Designing a minibinder against an Acinetobacter baumannii head-tail connector protein

The surface to be covered on the head-tail connector protein of Acinetobacter baumannii is mostly helical, with nonpolar side chains lying among charged and polar ones. A 91-residue minibinder meets it with a helix, two strands and nearby loops. All structures and binding effects described here are computed, and none has been measured.

Target sequence: MITLERAKLQCRVDHDDEDVLFLEWIAQADEEIAIDIDRKIISNESERTSDTDIVDCKKLDNARLIFIEYKYLS

Starting binder sequence: NDDENKVEIIISKEARKAFKKHPKAMKEVFKQILIKVLKYMIDNPDLGLKDVKFTIEFDDDNKFHGKIFFYTKKGKLVKQKDFIVDVKDYQ

Co-folded model of the target and the binder:
């Protein structure tokens, strides 16, 4: 899970005025990413139903940060 | 922290202006980045991928040019992926 502090660092934000927005974007990220790439994100390997399912892991943090910066720039 | 992923996004002045005028094309640019980053990570599970950098530029022919650079933790470039998004395809 991306922290509020890490999301703000990604976007170079040093104030608290938009904290509610960042928290919403963090909460939305995995669902929106999954839609965009047409794959499910699952919590662990035992939940796999397809070869294309992505198990939640630290590697998804790159995608989460990309999504958050996209929302900030929009 | 060694566990923190570094994502650097460099957008030219022209691309920033074009994003404001073409929000659907902007969405497609970021979608292409997401797809390519995640597919590369899935296809290379043993790769110690820590850092990703992308540049986004906009040309005189109304096209966004994206480049994605994948780096190891020590800063070695291991892959580059390029793509183009034409604003006329995304109104």
């Amino acid at each position: 899970m991306i922290t509020l502090e890490r999301a703000k660092l990604q976007c170079r934000v040093d104030h608290d005025d938009e904290d509610v927005l960042f928290l919403e974007w963090i909460a939305q990220a995995d669902e929106e990413i999954a839609i965009d790439i047409d794959r499910k994100i699952i919590s662990n390997e035992s939940e796999r139903t397809s070869d294309t399912d992505i198990v939640d892991c630290k590697k998804l943090d790159n995608a989460r940060l990309i999504f958050i910066e996209y929302k900030y720039l929009s | 922290n060694d566990d923190e992923n570094k994502v650097e996004i460099i957008i030219s002045k022209e691309a920033r202006k074009a994003f404001k005028k073409h929000p659907k094309a902007m969405k497609e640019v970021f979608k292409q980045i997401l797809i390519k980053v995640l597919k590369y990570m899935i296809d290379n599970p043993d790769l110690g991928l820590k850092d990703v950098k992308f540049t986004i530029e906009f040309d005189d022919d109304n096209k966004f040019h994206g480049k994605i650079f994948f780096y190891t933790k020590k800063g070695k470039l291991v892959k580059q992926k390029d793509f183009i998004v034409d604003v006329k395809d995304y109104q």

The binder's second helix lies across target Ile37, Ala63, Ile66 and Tyr70, while its first strand runs past target Gln10, Asn62 and Glu69. Every swap is made in the binder. Each mutant is built from and compared with the baseline, the best design so far, and its swaps are kept only if it improves on that design.

1. Q: Binder Glu4, in a loop, forms a salt bridge with target Arg6, and Met26, in the second helix, rests against target Tyr70 and Leu73. What happens with histidine in place of Glu4 and leucine in place of Met26?
A: The pair is predicted to diminish binding. His4 has no steady partner, and Leu26 touches target Tyr70 but not Leu73, although binder Ile11 and Phe30 now reach that leucine. Either swap could be responsible.

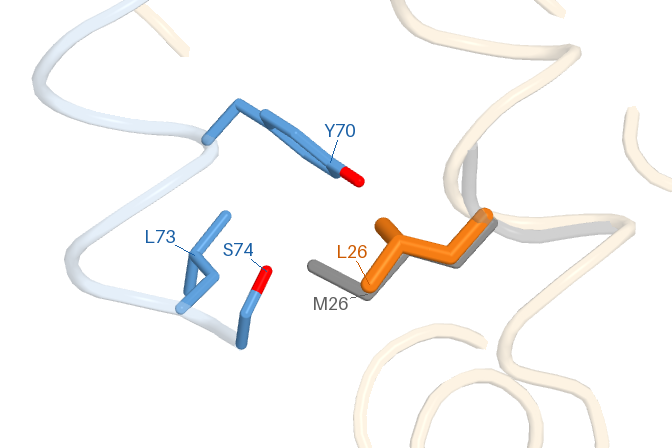
Leucine in place of Met26 near target Tyr70, Leu73 and Ser74, with the old side chain gray, the new one orange and target residues blue. Only one of the repeated predictions is pictured each time, with dashes for its possible hydrogen bonds; only those that persist from model to model count as bonds in the text.

2. Q: Binder Phe54, on the second strand, leans on target Ile66. How does isoleucine in place of Phe54 fare?
A: The calculation favors this mutant, which becomes the baseline. The new isoleucine still meets target Ile66, and binder Val7 joins it there, while binder Pro45 loses a backbone hydrogen bond to target Lys59. A smaller side chain may let the strands settle closer to the target.

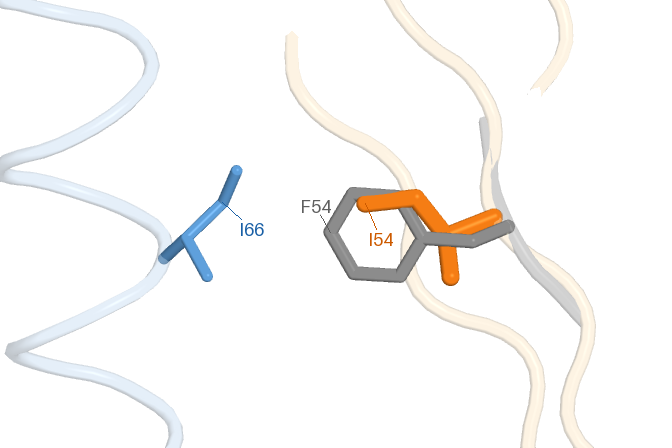
Isoleucine in place of Phe54, beside target Ile66.

3. Q: Binder Lys31, in the second helix, lies against target Asp36. What comes of isoleucine in place of Lys31?
A: This mutant is less likely to bind, by the model. Ile31 still touches the aspartate, but contacts elsewhere lapse, including binder Leu38 with target Ile37. A positive charge probably suits this acidic neighbor better than plain hydrocarbon does.

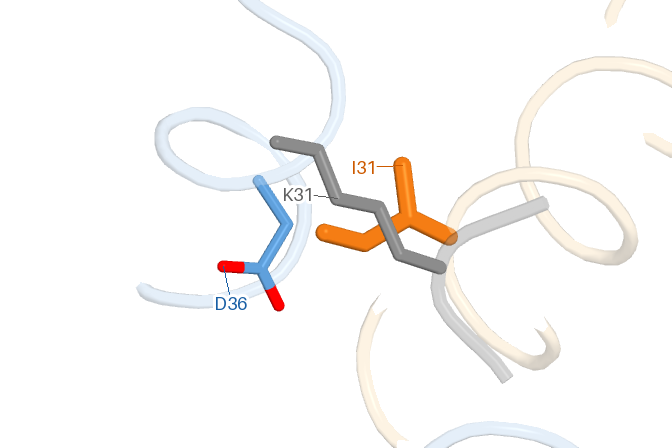
Isoleucine in place of Lys31, beside target Asp36.

4. Q: Binder Ile9, on the first strand, touches target Ile66 and Glu69, and Leu34, in the second helix, touches target Ala63 and Ile66. What about lysine in place of Ile9 with glycine in place of Leu34?
A: The combination is computed to be highly unfavorable. The binder can no longer be placed reliably, so its new contacts are unknown. Both swaps are suspect: lysine brings charge near a nonpolar patch, and glycine removes a side chain and tends to loosen helices.

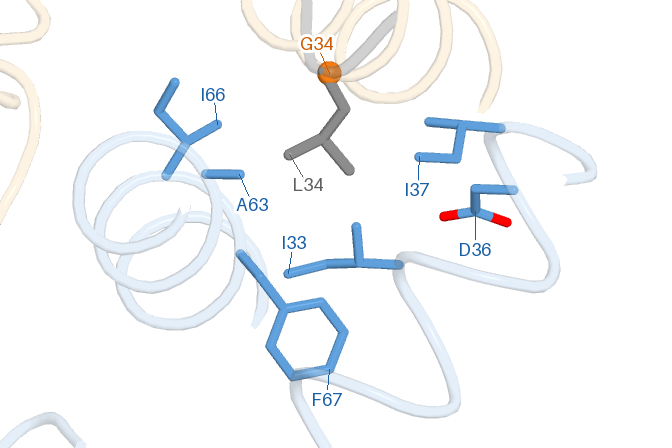
Glycine in place of Leu34, overlaid on the baseline's pose, with target Ile33, Asp36, Ile37, Ala63, Ile66 and Phe67.

5. Q: Binder Val7, on the first strand, nestles against target Asn62, Leu65 and Ile66, while Phe30, in the second helix, meets target Tyr70. What follows from leucine in place of Val7 and methionine in place of Phe30?
A: Together they are predicted to diminish binding sharply. Leu7 retains a backbone hydrogen bond to target Gln10 and contact with Ile66, but leaves Asn62 and Leu65. Met30 stays against target Tyr70. Leucine may fit valine's niche poorly, though the swaps cannot be judged separately.

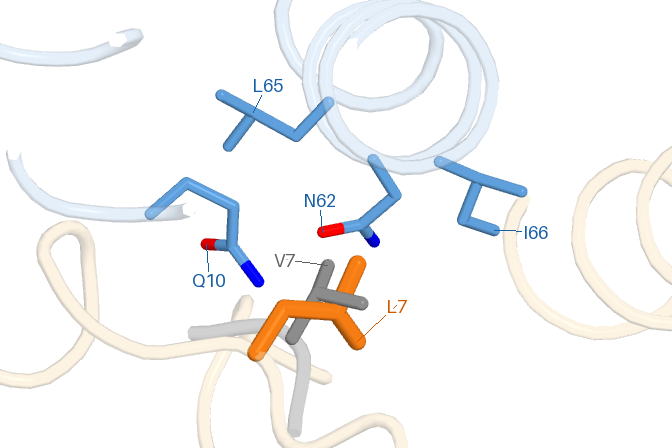
Leucine in place of Val7, among target Gln10, Asn62, Leu65 and Ile66.

6. Q: Binder Met26 spans target Tyr70 and Leu73. What does glycine in place of Met26 do?
A: It is strongly disfavored by the calculation. Gly26 only grazes target Tyr70. The likely cost is lost nonpolar contact, perhaps compounded by a more flexible helix.

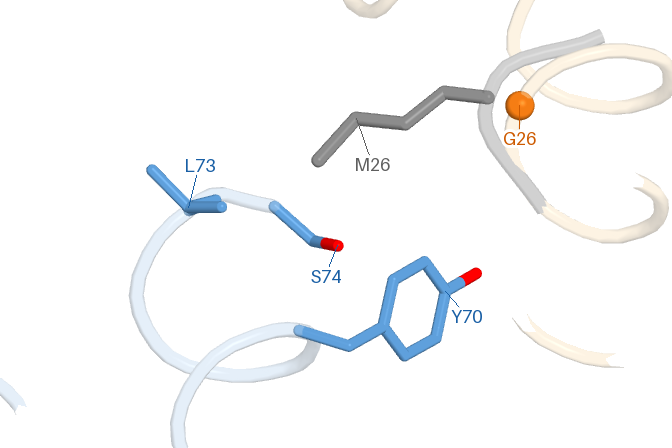
Glycine in place of Met26, near target Tyr70, Leu73 and Ser74.

7. Q: Binder Met41, in the second helix, contacts target Lys59 and Asn62, and the backbone of loop residue Lys50 hydrogen-bonds to that asparagine. How do tyrosine in place of Met41 and histidine in place of Lys50 compare?
A: Predicted binding is about the same. Tyr41 keeps both neighbors and adds a hydrogen bond to target Asn62, while His50 preserves the backbone bond. An added hydrogen bond need not pay, since its partners must first give up water.

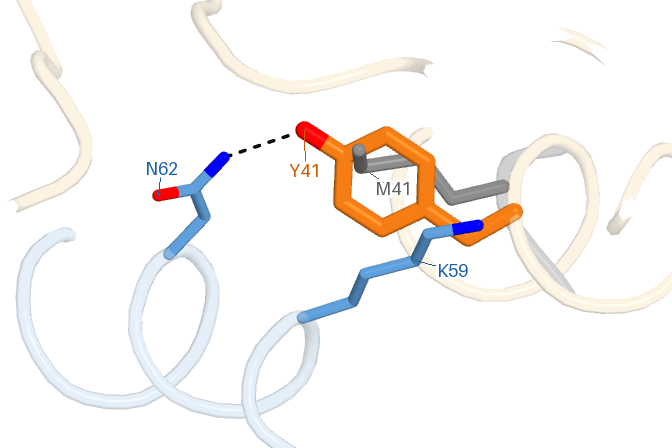
Tyrosine in place of Met41, beside target Lys59 and Asn62.

8. Q: Binder Lys39, in the second helix, sits near the like charge of target Arg39. What is the effect of tyrosine in place of Lys39?
A: The calculation shows no real preference. Tyr39 lies against target Ile37 and Arg39, hydrogen-bonding to the former's backbone and to the latter. These gains may be offset, because binder Glu4 loses target Arg6 and binder Leu38 loses target Ile37.

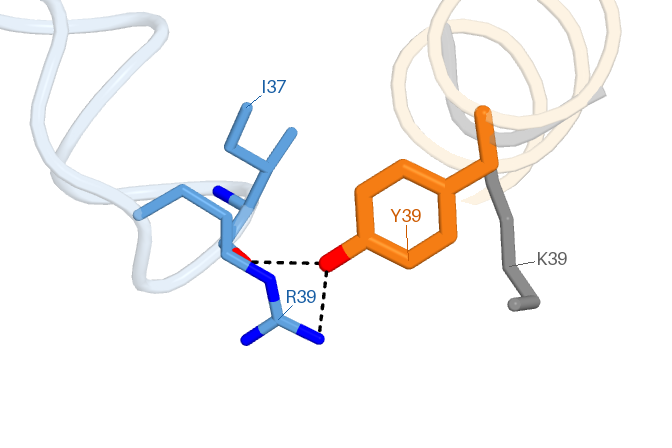
Tyrosine in place of Lys39, beside target Ile37 and Arg39.

9. Q: With binder Met26 still covering target Tyr70 and Leu73, how does alanine in place of Met26 turn out?
A: The swap is computed to be unfavorable. Ala26 makes only glancing contact with target Tyr70. Alanine suits helices well, so its short reach is the likelier problem.

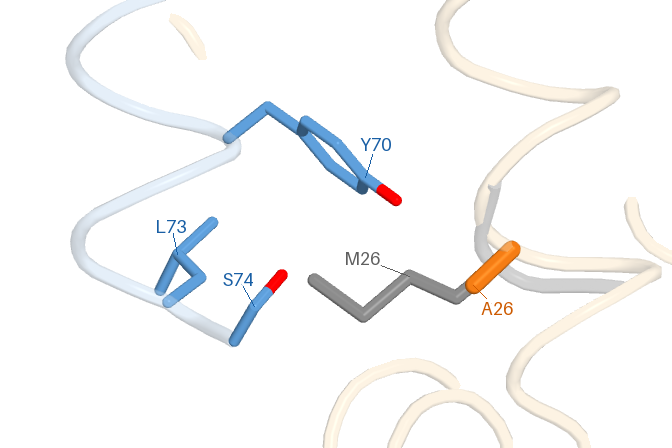
Alanine in place of Met26, near target Tyr70, Leu73 and Ser74.

10. Q: Binder Lys31 borders target Asp36. What happens with leucine in place of Lys31?
A: Leucine is predicted to diminish binding. It touches the same aspartate, which now loses its salt bridge with binder Lys27. Differently shaped nonpolar residues have both fallen short here, suggesting that lysine's charge matters.

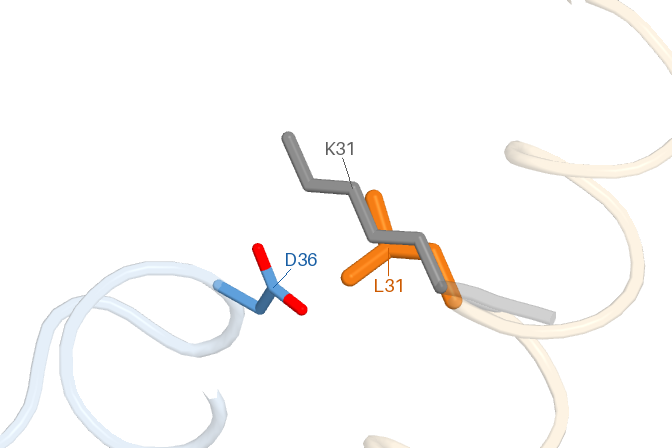
Leucine in place of Lys31, beside target Asp36.

11. Q: Binder Val7 bonds through its backbone to target Gln10 and touches target Asn62, Leu65 and Ile66. What about glutamine in place of Val7?
A: By the model, this mutant is less likely to bind. Gln7 gains hydrogen bonds to target Asn62 but leaves Leu65, and binder Asn5 loses its hold on that asparagine. Glutamine may be competing with a neighbor while giving up a snug nonpolar fit.

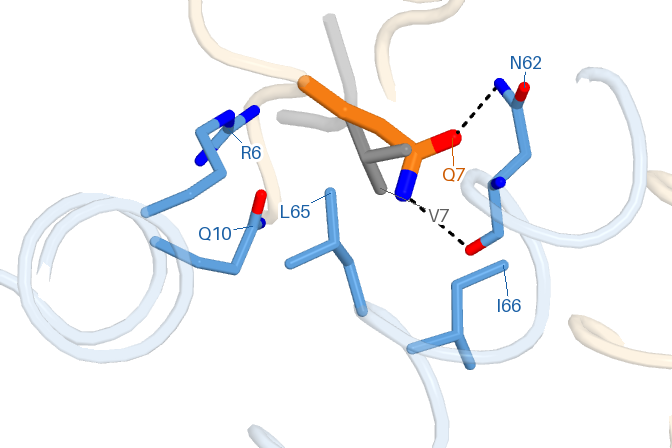
Glutamine in place of Val7, among target Arg6, Gln10, Asn62, Leu65 and Ile66.

12. Q: Binder Asn5, in a loop, hydrogen-bonds with target Arg6, Lys58 and Asn62, whereas binder Gly66, on the third strand, has no lasting target contact. What results from glutamine in place of Asn5 and valine in place of Gly66?
A: The pair is computed to be roughly neutral. Gln5 keeps its backbone bond to target Arg6 and still touches Asn62, but drops the other hydrogen bonds. Val66 stays off the interface. The lost bonds seem dispensable, unless the valine compensates.

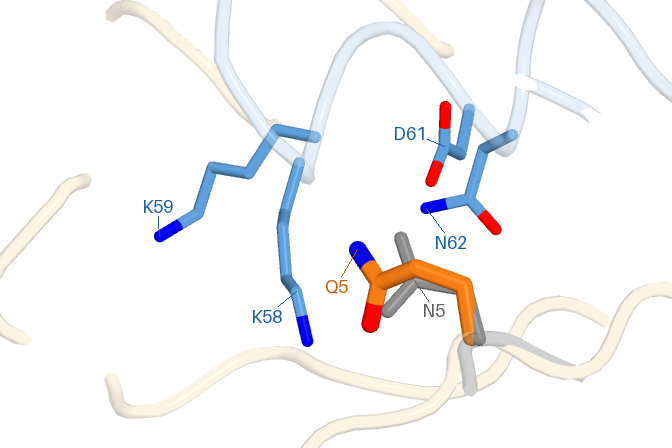
Glutamine in place of Asn5, near target Lys58, Lys59, Asp61 and Asn62.

13. Q: Binder Ile54 sits against target Ile66. How does tyrosine in place of Ile54 fare?
A: This mutant is far less likely to bind, by the model. Tyr54 reaches target Ile66, but binder Val7 no longer does, just as with phenylalanine here. An aromatic ring probably crowds this spot, and a hydroxyl may be costly to bury.

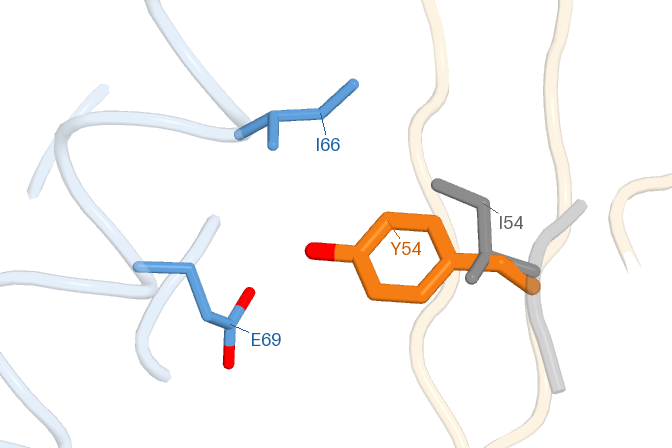
Tyrosine in place of binder Ile54, beside target Ile66 and Glu69.

14. Q: In the second helix, binder Val37 touches target Ile66, and binder Leu38 touches target Ile37, Leu60 and Ala63. What comes of leucine in place of Val37 and valine in place of Leu38?
A: The pair is predicted to boost binding, and both swaps enter the baseline. Leu37 meets target Asn62 and Ala63, and Val38 meets target Ile37 and Ile54. Binder Phe30, Met41 and Ile42 gain target Ile66, Leu60 and Arg39, respectively, though some other contacts lapse. Shifting bulk between neighbors may seat the helix better, but neither swap can be credited alone.

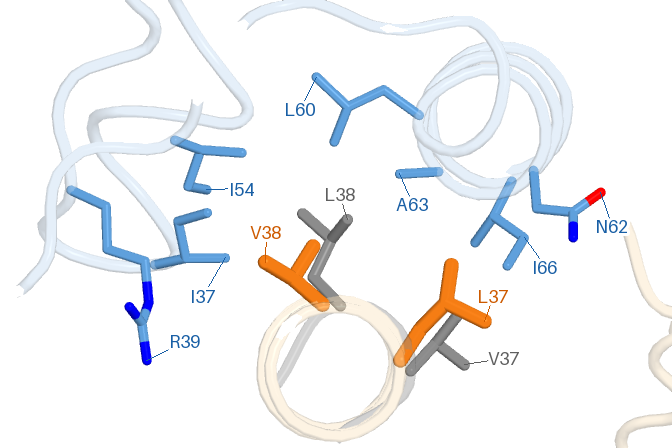
Leucine in place of Val37 and valine in place of Leu38, with target Ile37, Arg39, Ile54, Leu60, Asn62, Ala63 and Ile66.

15. Q: Binder Leu34 covers target Ala63 and Ile66. What does isoleucine in place of Leu34 do?
A: It leaves predicted binding essentially unchanged. Ile34 keeps target Ile66 and exchanges target Ala63 for Ile33 and Phe67. One set of nonpolar contacts apparently serves as well as the other.

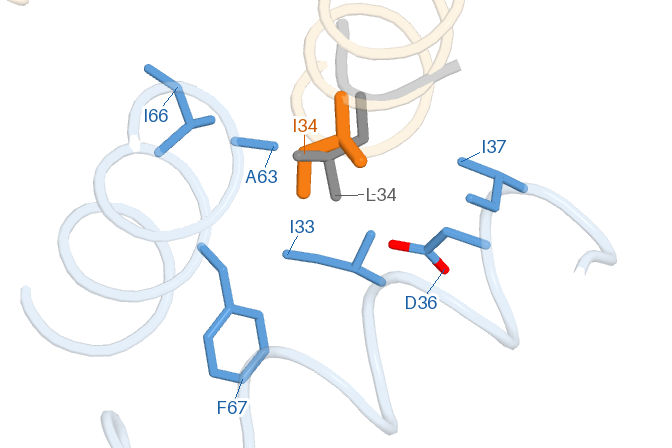
Isoleucine in place of Leu34, among target Ile33, Asp36, Ile37, Ala63, Ile66 and Phe67.

16. Q: Binder Val7 now contacts target Gln10, Asn62 and Ile66, while Lys27, in the second helix, forms a salt bridge with target Asp36 and lies along target Tyr70. What about tryptophan in place of Val7 with asparagine in place of Lys27?
A: The calculation heavily disfavors this mutant. Trp7 keeps those neighbors and hydrogen-bonds to target Asn62, but loses the backbone bond to Gln10. Asn27 hydrogen-bonds to target Tyr70, and the salt bridge is gone. A displaced strand, the missing charge or both could be to blame.

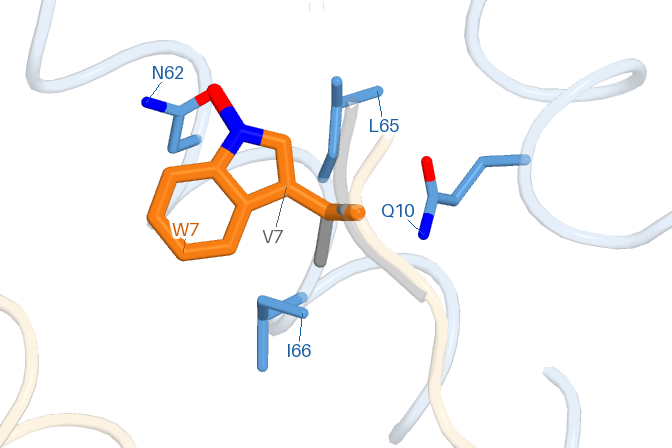
Tryptophan in place of Val7, among target Gln10, Asn62, Leu65 and Ile66.

17. Q: Binder Arg16, in the first helix, just brushes target Leu73, and binder Leu34 rests on target Ala63 and Ile66. What follows from lysine in place of Arg16 and valine in place of Leu34?
A: The mutant is about as likely to bind as the baseline, by the model. Lys16 finds no steady partner, while Val34 touches target Ile33 and Ile66. Position 34 seems to accept various branched nonpolar side chains.

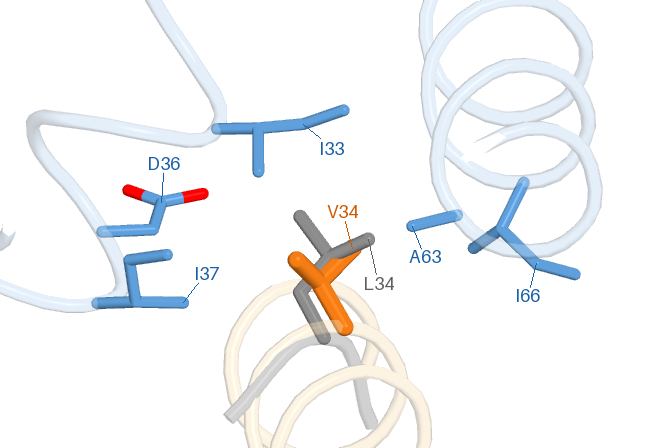
Valine in place of Leu34, among target Ile33, Asp36, Ile37, Ala63 and Ile66.

18. Q: Binder Phe30 presses against target Ile66 and Tyr70. What is the effect of tyrosine in place of Phe30?
A: It is computed to be unfavorable. Tyr30 keeps both contacts, adds target Phe67 and hydrogen-bonds to target Asp36, so the contacts do not explain the result. One possibility is the cost of stripping water from the hydroxyl and the aspartate.

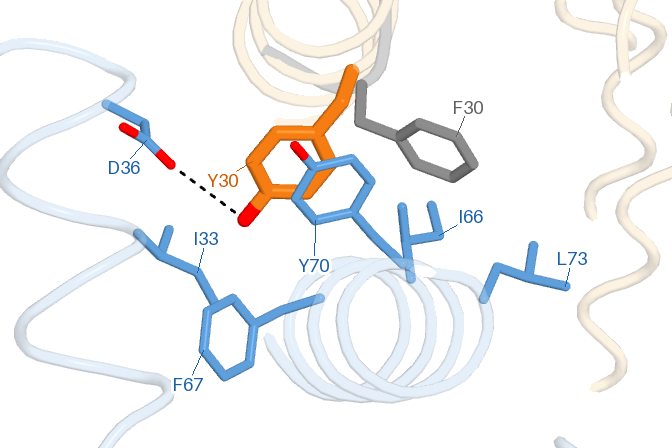
Tyrosine in place of Phe30, among target Ile33, Asp36, Ile66, Phe67, Tyr70 and Leu73.

19. Q: Binder Met26 lies across target Tyr70 and Leu73. How does histidine in place of Met26 compare?
A: The swap is predicted to make little difference to binding. His26 reaches both residues, and binder Ile11 and Phe30 also meet target Leu73. Spanning this patch may matter more than the exact chemistry.

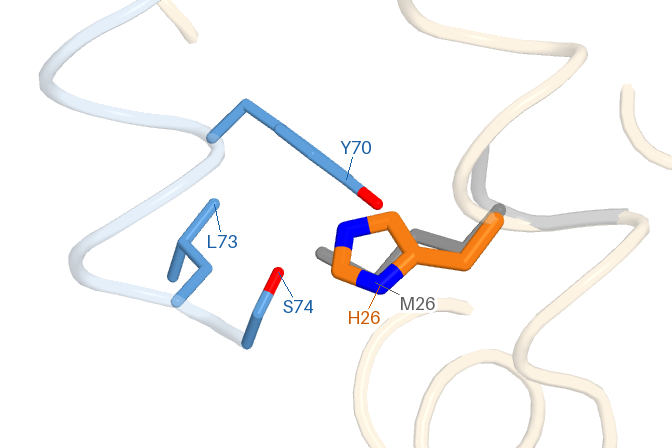
Histidine in place of Met26, near target Tyr70, Leu73 and Ser74.

The best design of the series is mutant 14, which carries isoleucine in place of Phe54, leucine in place of Val37 and valine in place of Leu38. By the model, it is far more likely to bind than the starting design, and its interface is predicted with confidence.

Final binder sequence: NDDENKVEIIISKEARKAFKKHPKAMKEVFKQILIKLVKYMIDNPDLGLKDVKITIEFDDDNKFHGKIFFYTKKGKLVKQKDFIVDVKDYQ

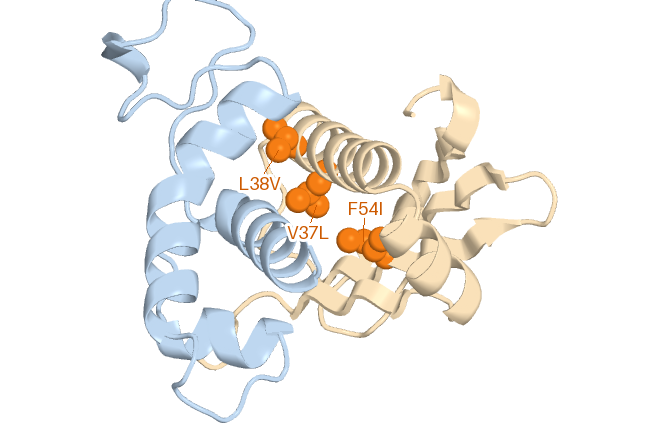
The whole final complex, with the target pale blue, the binder pale orange and the side chains that differ from the start as orange spheres.

On this target, the predictions favor closely fitted nonpolar side chains around target Ile66, supplied by binder Val7, Ile9, Phe30, Ile33, Leu34 and Ile54. Compact, branched residues are preferred at binder positions 7 and 54, while leucine, isoleucine and valine all appear to serve at 34. Farther along the helix, binder Leu37 and Val38 are favored as a pair.

Around that center, the predictions favor a side chain at binder position 26 that reaches both target Tyr70 and Leu73, as methionine and histidine do. Beside target Asp36 they favor lysine at binder position 31, and possibly at 27, which is never varied alone. Binder positions 5, 39, 41 and 50 appear more forgiving.

The calculations argue against glycine or alanine at binder position 26, leucine or isoleucine at 31, aromatic rings at 54, glutamine at 7 and tyrosine at 30. Larger nonpolar residues at 7, lysine at 9 and glycine at 34 also look risky, though that evidence comes from paired swaps. No mutant whose new side chain adds a hydrogen bond improves on its baseline, so the predictions here favor attending to shape and charge first.